# Side-chain changes in a minibinder against a YbaB/EbfC family protein

The target was a YbaB/EbfC DNA-binding family protein from Amycolatopsis.

Target sequence: MSYQDELYHLAREIDATVAAVEQAATGAARNRVTWMLPGELGSVTVTGAGELVDVSVDVAAMKDYSTASLSRQLLLGIQRAEETAARRFETAIAAVRDEERLV

Starting binder sequence: MSKKINAIELAKLMLDEARDLKSDGKYDKEQVEEIYEVFFEIIQRLLNAAKKSSDPEDKEEEVDELEEAKEELEEMMEDLKEE

Predicted starting complex, target first:
């Protein structure tokens, strides 16, 4: 086995590790997080990167909320969805790094 | 009956509500200011998230629209303080 063959195999191993991390990051960013608002008011859905996908609100439930209360619940829901997405992203990356075996 | 809305639609609905709150008379100035601050925080979070998207070209319109909504709300907040 030549030195070139050894360097080639090492480079391929490094490339595979980088690809696995990138694939895990891409997958985690695509996984949606839905946070349920209290009182069956609805939900907030974000991407794994925290980007808002949609807000779903039950029109009948809205009648029990003031503008101030509704906006605070929505802000809290967005914050919680963002936090959950960030936590899941970190977990997915950590899982790939834990399975990584570098000599 | 549930209605799904995206970030641009949410921002526009909040601006419409903000305009109505100012003229409605149901809330005093301090209460309107507090609601405007919550709207502003929501828009800022939506804007920050759109800028961090893994597909930034797909979000260029969303960023532009959210920045415009943020600027309009800032103007309304400044106008409220002068009243």
């Amino acid at each position: 086995m030549s030195y070139q063959d050894e360097l080639y195999h090492l480079a391929r191993e490094i490339d595979a590790t980088v690809a696995a991390v990138e694939q895990a990051a891409t997958g985690a960013a695509r996984n949606r997080v839905t946070w349920m608002l209290p009182g069956e008011l609805g939900s907030v859905t974000v991407t794994g990167a925290g980007e808002l996908v949609d807000v779903s609100v039950d029109v009948a439930a809205m009648k029990d909320y003031s503008t101030a209360s509704l906006s605070r619940q929505l802000l809290l829901g967005i914050q919680r969805a963002e936090e959950t997405a960030a936590r899941r992203f970190e977990t997915a990356i950590a899982a790939v790094r834990d399975e990584e075996r570098l000599v | 009956m549930s209605k799904k809305i995206n970030a641009i639609e949410l921002a526009k609905l909040m601006l419409d509500e903000a305009r109505d709150l100012k003229s409605d008379g149901k809330y005093d100035k301090e209460q309107v200011e507090e609601i405007y601050e919550v709207f502003f925080e929501i828009i800022q979070r939506l804007l920050n998230a759109a800028k961090k998207s893994s597909d930034p070209e797909d979000k260029e319109e969303e960023v532009d629209e959210l920045e415009e909504a943020k600027e309009e709300l800032e103007e309304m907040m400044e106008d409220l303080k002068e009243e």

All structures and outcomes were computed rather than measured, with each effect judged by comparing predicted interfaces.

## Step 1: N6Y

N6Y, in the binder's N-terminal loop, was predicted to leave binding about the same. Asparagine had only grazed target L52, V53 and D54, whereas the larger tyrosine rested against target S56. The pose shifted, and binder K3 moved its backbone hydrogen bond from target V57 to V59. Gains and losses apparently balanced, and the starting design remained the running best.

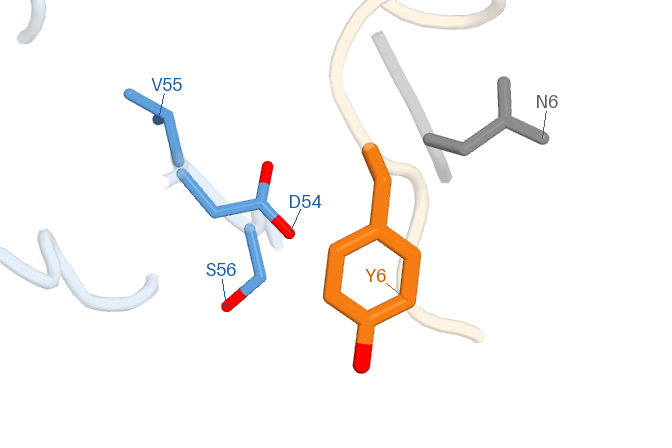
N6Y near target D54, V55 and S56, with the old binder laid onto the new pose, the old side chain gray, the new one orange and target residues blue. In every panel, a dashed line is a polar contact in that particular model; the description keeps to bonds found in a majority of the models.

## Step 2: I5V and E41I

Together, I5V in the loop and E41I in helix 2 were predicted to impair binding severely. Binder I5 had packed against target V55 and hydrogen-bonded to it backbone to backbone, while binder E41 lay against target L75. The variant could not be placed reliably, and both changes were dropped with neither singled out as the cause.

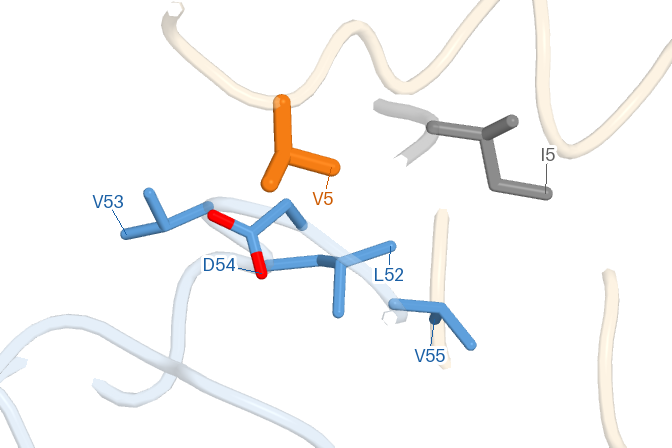
I5V laid onto the earlier pose, beside target L52, V53, D54 and V55.

## Step 3: K4M

The loop change K4M was predicted to impair binding and was discarded. Lysine had rested on target D54 and S56, but with methionine the pose became uncertain. Methionine is similarly long yet uncharged, so losing a positive charge near the acidic D54 may have mattered.

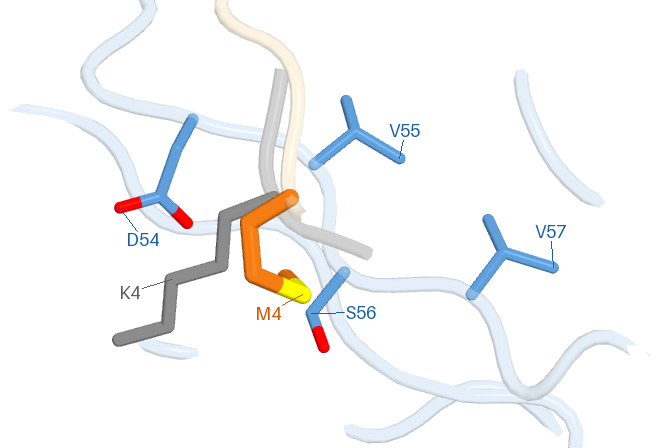
K4M laid onto the earlier pose, near target D54, V55, S56 and V57.

## Step 4: K4R and S53N

Combining K4R in the loop with S53N in helix 2 was predicted to improve binding. Where lysine had lain against target D54 and S56, arginine hydrogen-bonded to S56 and packed against V57 and D58. Binder N53 lost the serine's hydrogen bond to target E51 and found no steady partner.

The loop also slid along the target strand. Binder I5 switched its backbone pairing from target V55 to V57, and binder K3 from target V57 to V59. This alignment may have helped, although the benefit could not be assigned to either change alone. The variant became the running best.

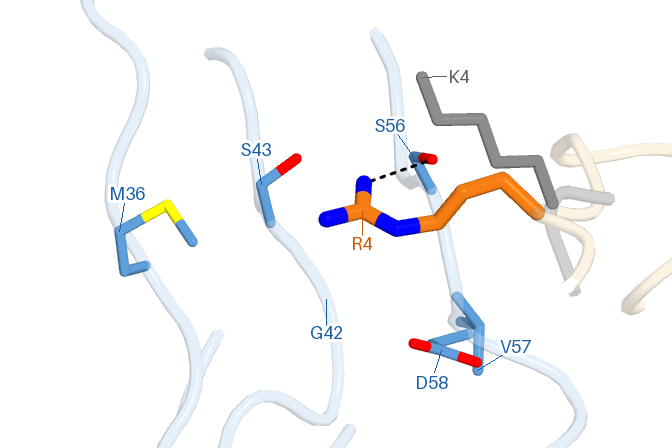
K4R near target S56, V57 and D58, with the old binder laid onto the new pose.

## Step 5: A49L

In helix 2, A49L was predicted to impair binding. Alanine had fitted against target L52 and V53, whereas leucine met target Y3, E6, L7 and L10 in a different pose. The original site probably lacked room for the larger side chain, and alanine was retained.

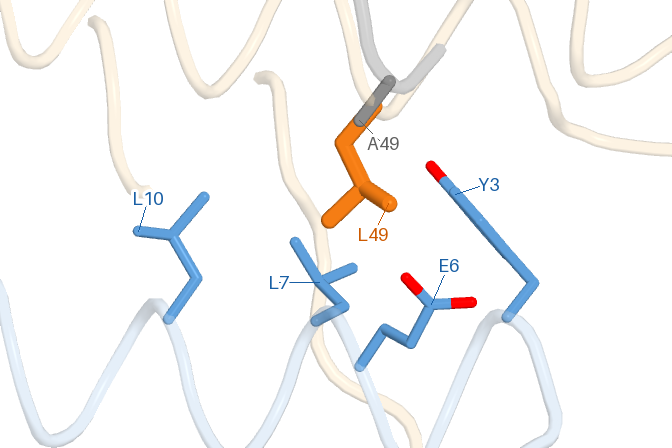
A49L with target Y3, E6, L7 and L10, the old binder laid onto the new pose.

## Step 6: N6V and E17H

N6V in the loop and E17H in helix 1 were jointly predicted to impair binding greatly. Binder N6 had only brushed target V55, but binder E17 had both packed against and hydrogen-bonded to target T67. Histidine may have failed to replace that bond, though the variant had no dependable pose and valine could also have contributed. Neither change was kept.

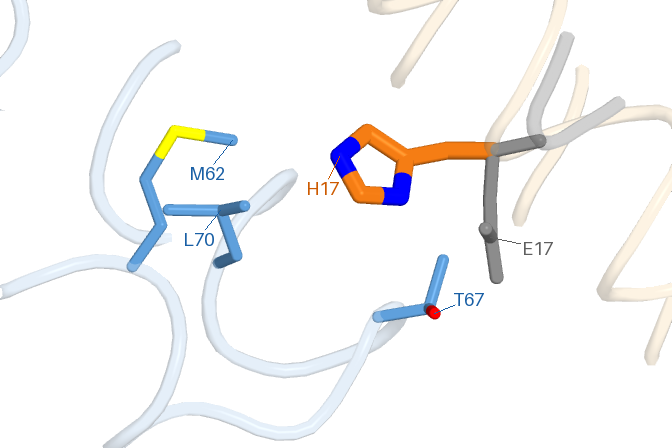
E17H laid onto the earlier pose, near target M62, T67 and L70.

## Step 7: N6D and L10V

Pairing N6D in the loop with L10V in helix 1 was predicted to impair binding sharply, and the pair was rejected. Binder L10 had bridged target V57 and L74, on a strand and a helix respectively, while binder N6 hardly met target V55. The shorter valine might have left that hydrophobic space underfilled, but no reliable pose emerged to support this.

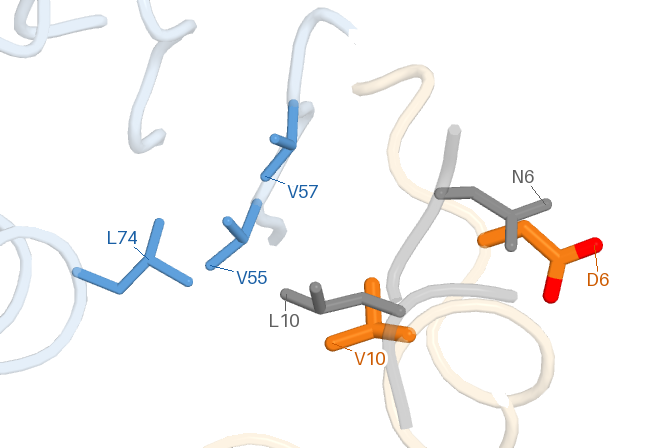
L10V and N6D laid onto the earlier pose, with target V55, V57 and L74.

## Step 8: E34Q

E34Q, in helix 2, was predicted to impair binding severely and was not kept. Binder E34 had formed a salt bridge with target R72 in the starting design, but had no steady target contact in the running best. The variant could not be placed with confidence, and the contacts did not explain so large a loss.

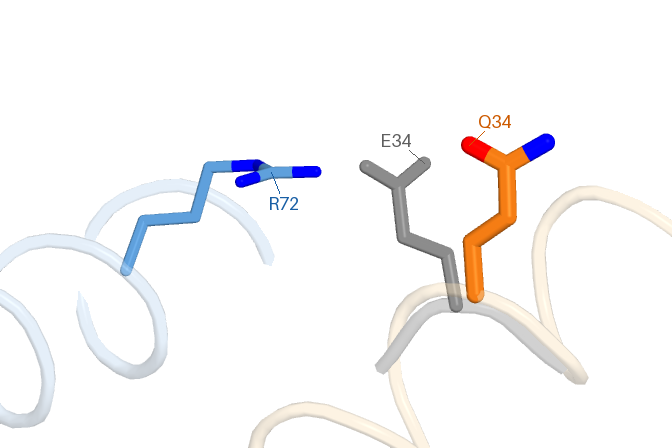
E34Q laid onto the earlier pose, with target R72.

## Step 9: V38N

The helix 2 change V38N was predicted to improve binding greatly. Valine had packed against target S71 and L75. Asparagine preserved that packing and added a hydrogen bond to S71, so its amide probably suited the serine hydroxyl better than valine's methyl groups had. Nearby, binder F39 gained contact with target T67, and binder I42 with target I78. V38N joined K4R and S53N in the running best.

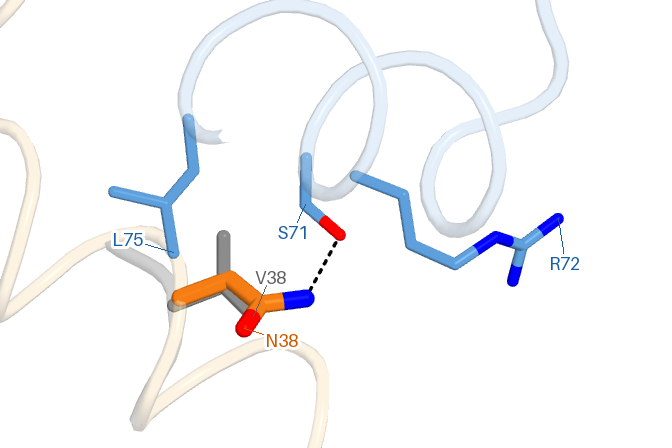
V38N beside target S71, R72 and L75.

## Step 10: L13M and R45L

Predicted binding hardly moved with L13M in helix 1 and R45L in helix 2. Methionine lay against target M62, as leucine had. Binder L45 gave up the arginine's salt bridge with target E82 and settled against target I78, which binder I42 no longer reached. New packing may have offset the losses, and the running best stood.

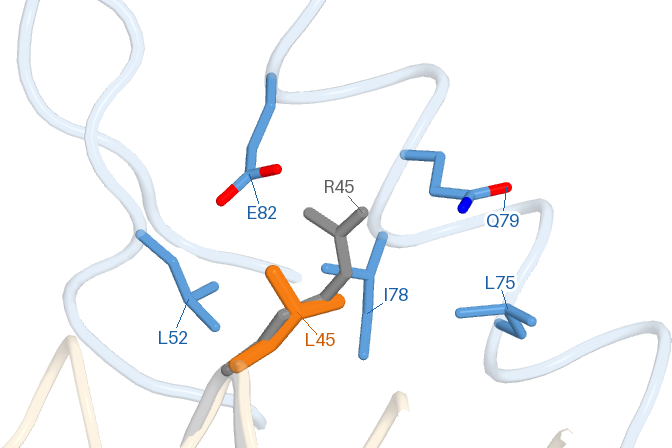
R45L among target L75, I78, Q79 and E82.

## Step 11: I5L

I5L, in the loop, made little difference to predicted binding and was not adopted. Leucine kept the backbone hydrogen bond to target V57 and the packing against V59, but lost isoleucine's packing on V57. Contacts of binder R4 with target V57 and binder L10 with target L74 also lapsed. The preserved backbone pairing may have mattered more.

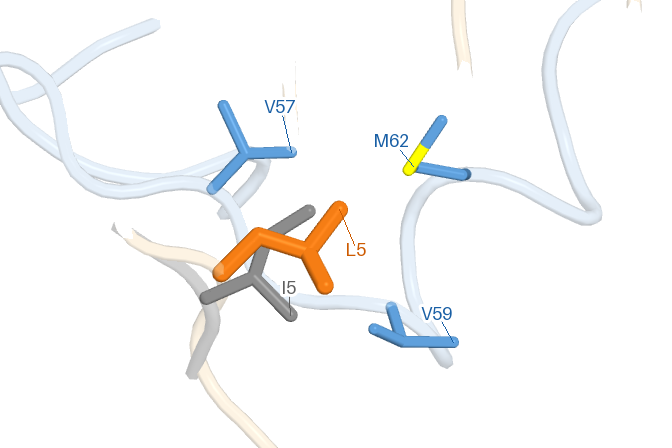
I5L near target V57, V59 and M62.

## Step 12: S2G and D64K

With S2G in the loop and D64K in helix 3, binding was predicted to stay much the same. Glycine lost the serine's hydrogen bond to target D58, suggesting that this bond was dispensable. Binder position 64 had no steady target contact with either charge. Neither change was carried forward.

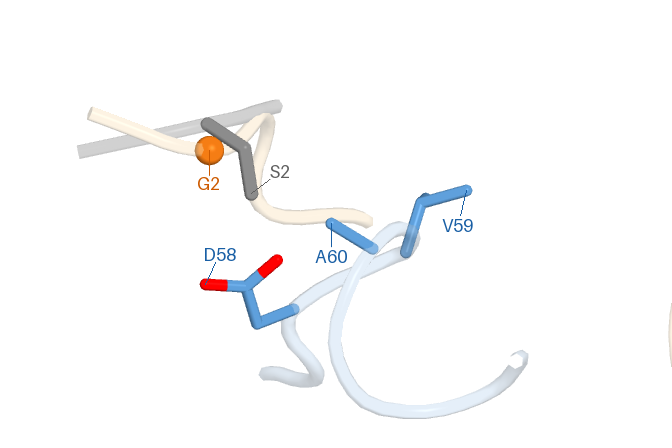
S2G beside target D58, V59 and A60.

## Step 13: R4K and I5L

The loop changes R4K and I5L left predicted binding essentially unchanged. Lysine lost the arginine's hydrogen bond to target S56 and merely skimmed S56, V57 and D58. Binder L5 again held the backbone pairing with target V57, while binder K3 gained packing against target V59. Arginine therefore seemed inessential in this setting, though the running best stayed as it was.

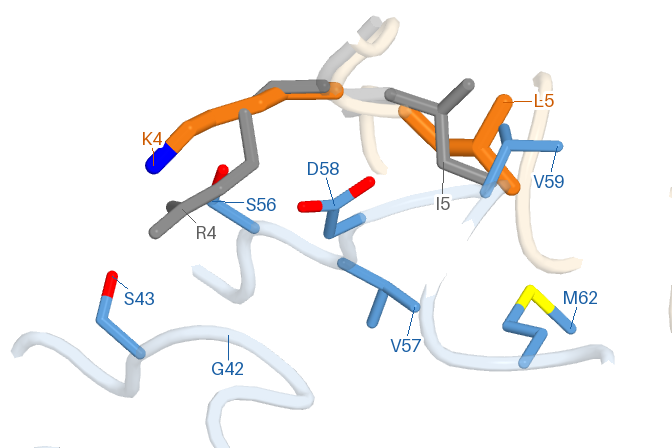
I5L and R4K along target S56, V57, D58 and V59.

## Step 14: N53D

N53D, in helix 2, was predicted to have little effect on binding. In the running best, binder N53 had come to hydrogen-bond with the backbone of target L52 and lean on V53. Aspartate held neither contact, which suggested that they contributed little. Asparagine stayed.

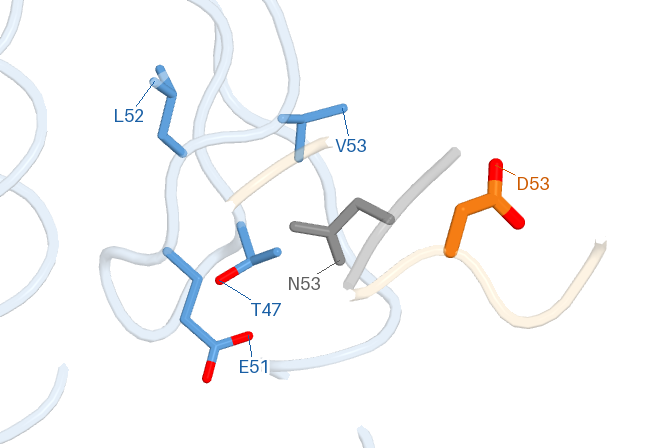
N53D near target E51, L52 and V53.

## Step 15: N6D and K52V

Binding was predicted to be largely unaffected by N6D in the loop plus K52V in helix 2, and neither was kept. Before and after, binder position 6 only grazed target V55, as binder position 52 did target E51. Tolerance of N6D pointed to L10V as the likelier cause of the loss in step 7, although the surrounding sequence differed.

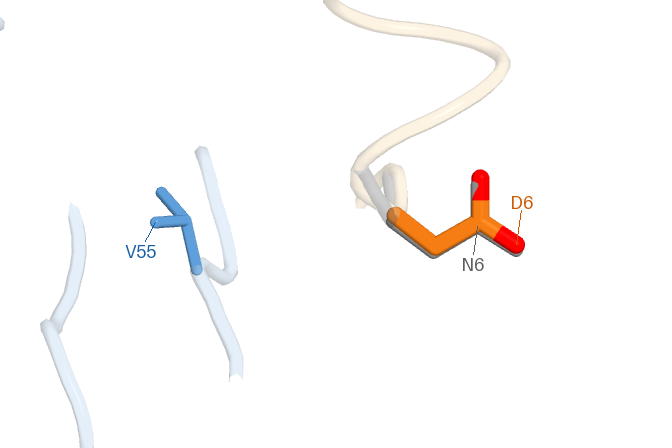
N6D beside target V55.

## Step 16: I42L

I42L, in helix 2, was predicted to impair binding. Isoleucine had contacted target L74, L75 and I78, whereas leucine reached only L74. These side chains are equal in size but branch at different carbons, so the patch appeared sensitive to shape as well as hydrophobicity. Isoleucine was retained.

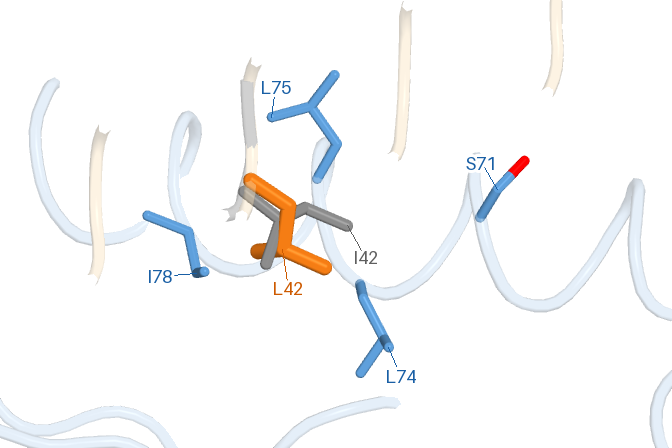
I42L with target S71, L74, L75 and I78.

## Step 17: L46Y

One turn further along helix 2, L46Y was predicted to impair binding and was dropped. Leucine had rested on target V55, while tyrosine lay against target L52 and D54 instead. The bulkier, more polar ring probably fitted the space beside V55 less well.

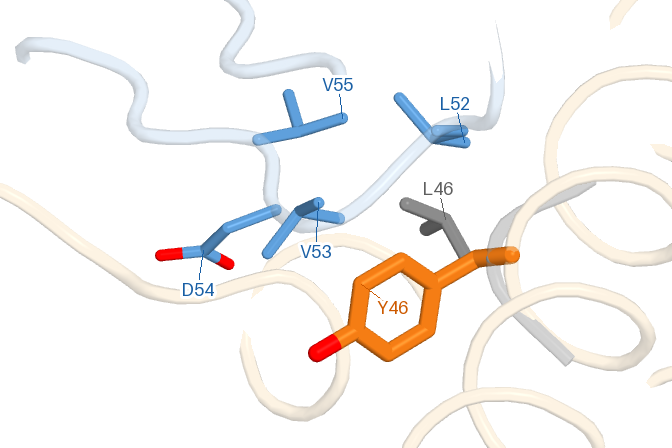
L46Y near target L52, V53, D54 and V55.

## The final design

The best design overall came from step 9 and carried K4R, V38N and S53N. Together, these changes were predicted to improve binding greatly over the start, with a confidently modelled interface.

Final binder sequence: MSKRINAIELAKLMLDEARDLKSDGKYDKEQVEEIYENFFEIIQRLLNAAKKNSDPEDKEEEVDELEEAKEELEEMMEDLKEE

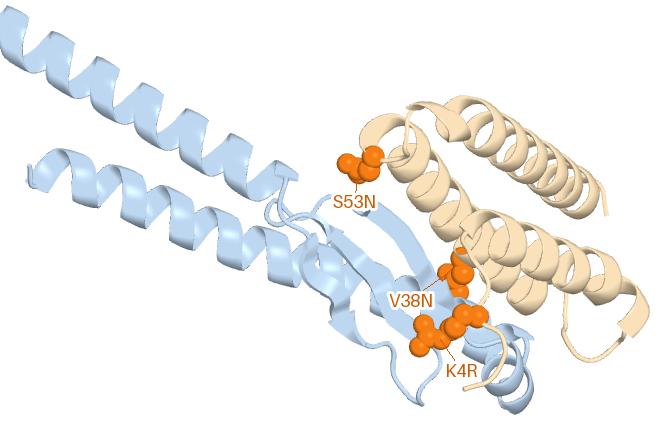
The whole final complex, with the target pale blue, the binder pale orange and side chains that differ from the start as orange spheres.

## What this target wants from a binder

The predictions favored hydrophobic packing with well-placed polar partners. Against the target helix, the clearest preferences were binder N38, which hydrogen-bonded to target S71, and binder I42, which fitted target L74, L75 and I78. Against the neighboring target strand, they favored leucine at binder position 46, on target V55, and a small alanine at binder position 49, beside target L52 and V53.

In the favored pose, binder K3 and I5 paired backbone to backbone with target V59 and V57. Binder position 4 did best with a positive side chain, and position 5 accepted isoleucine or leucine. Binder L10 on target V57 and binder E17 at target T67 also seemed worth preserving, though that evidence came from paired changes. Binder positions 2, 6, 13, 45, 52, 53 and 64 each tolerated at least one substitution.

The predictions argued against extra bulk at binder positions 46 and 49, altered branching at 42, methionine at 4, and I5V combined with E41I. They also favored keeping binder E34, whose replacement was costly even though it lacked a steady contact with the target.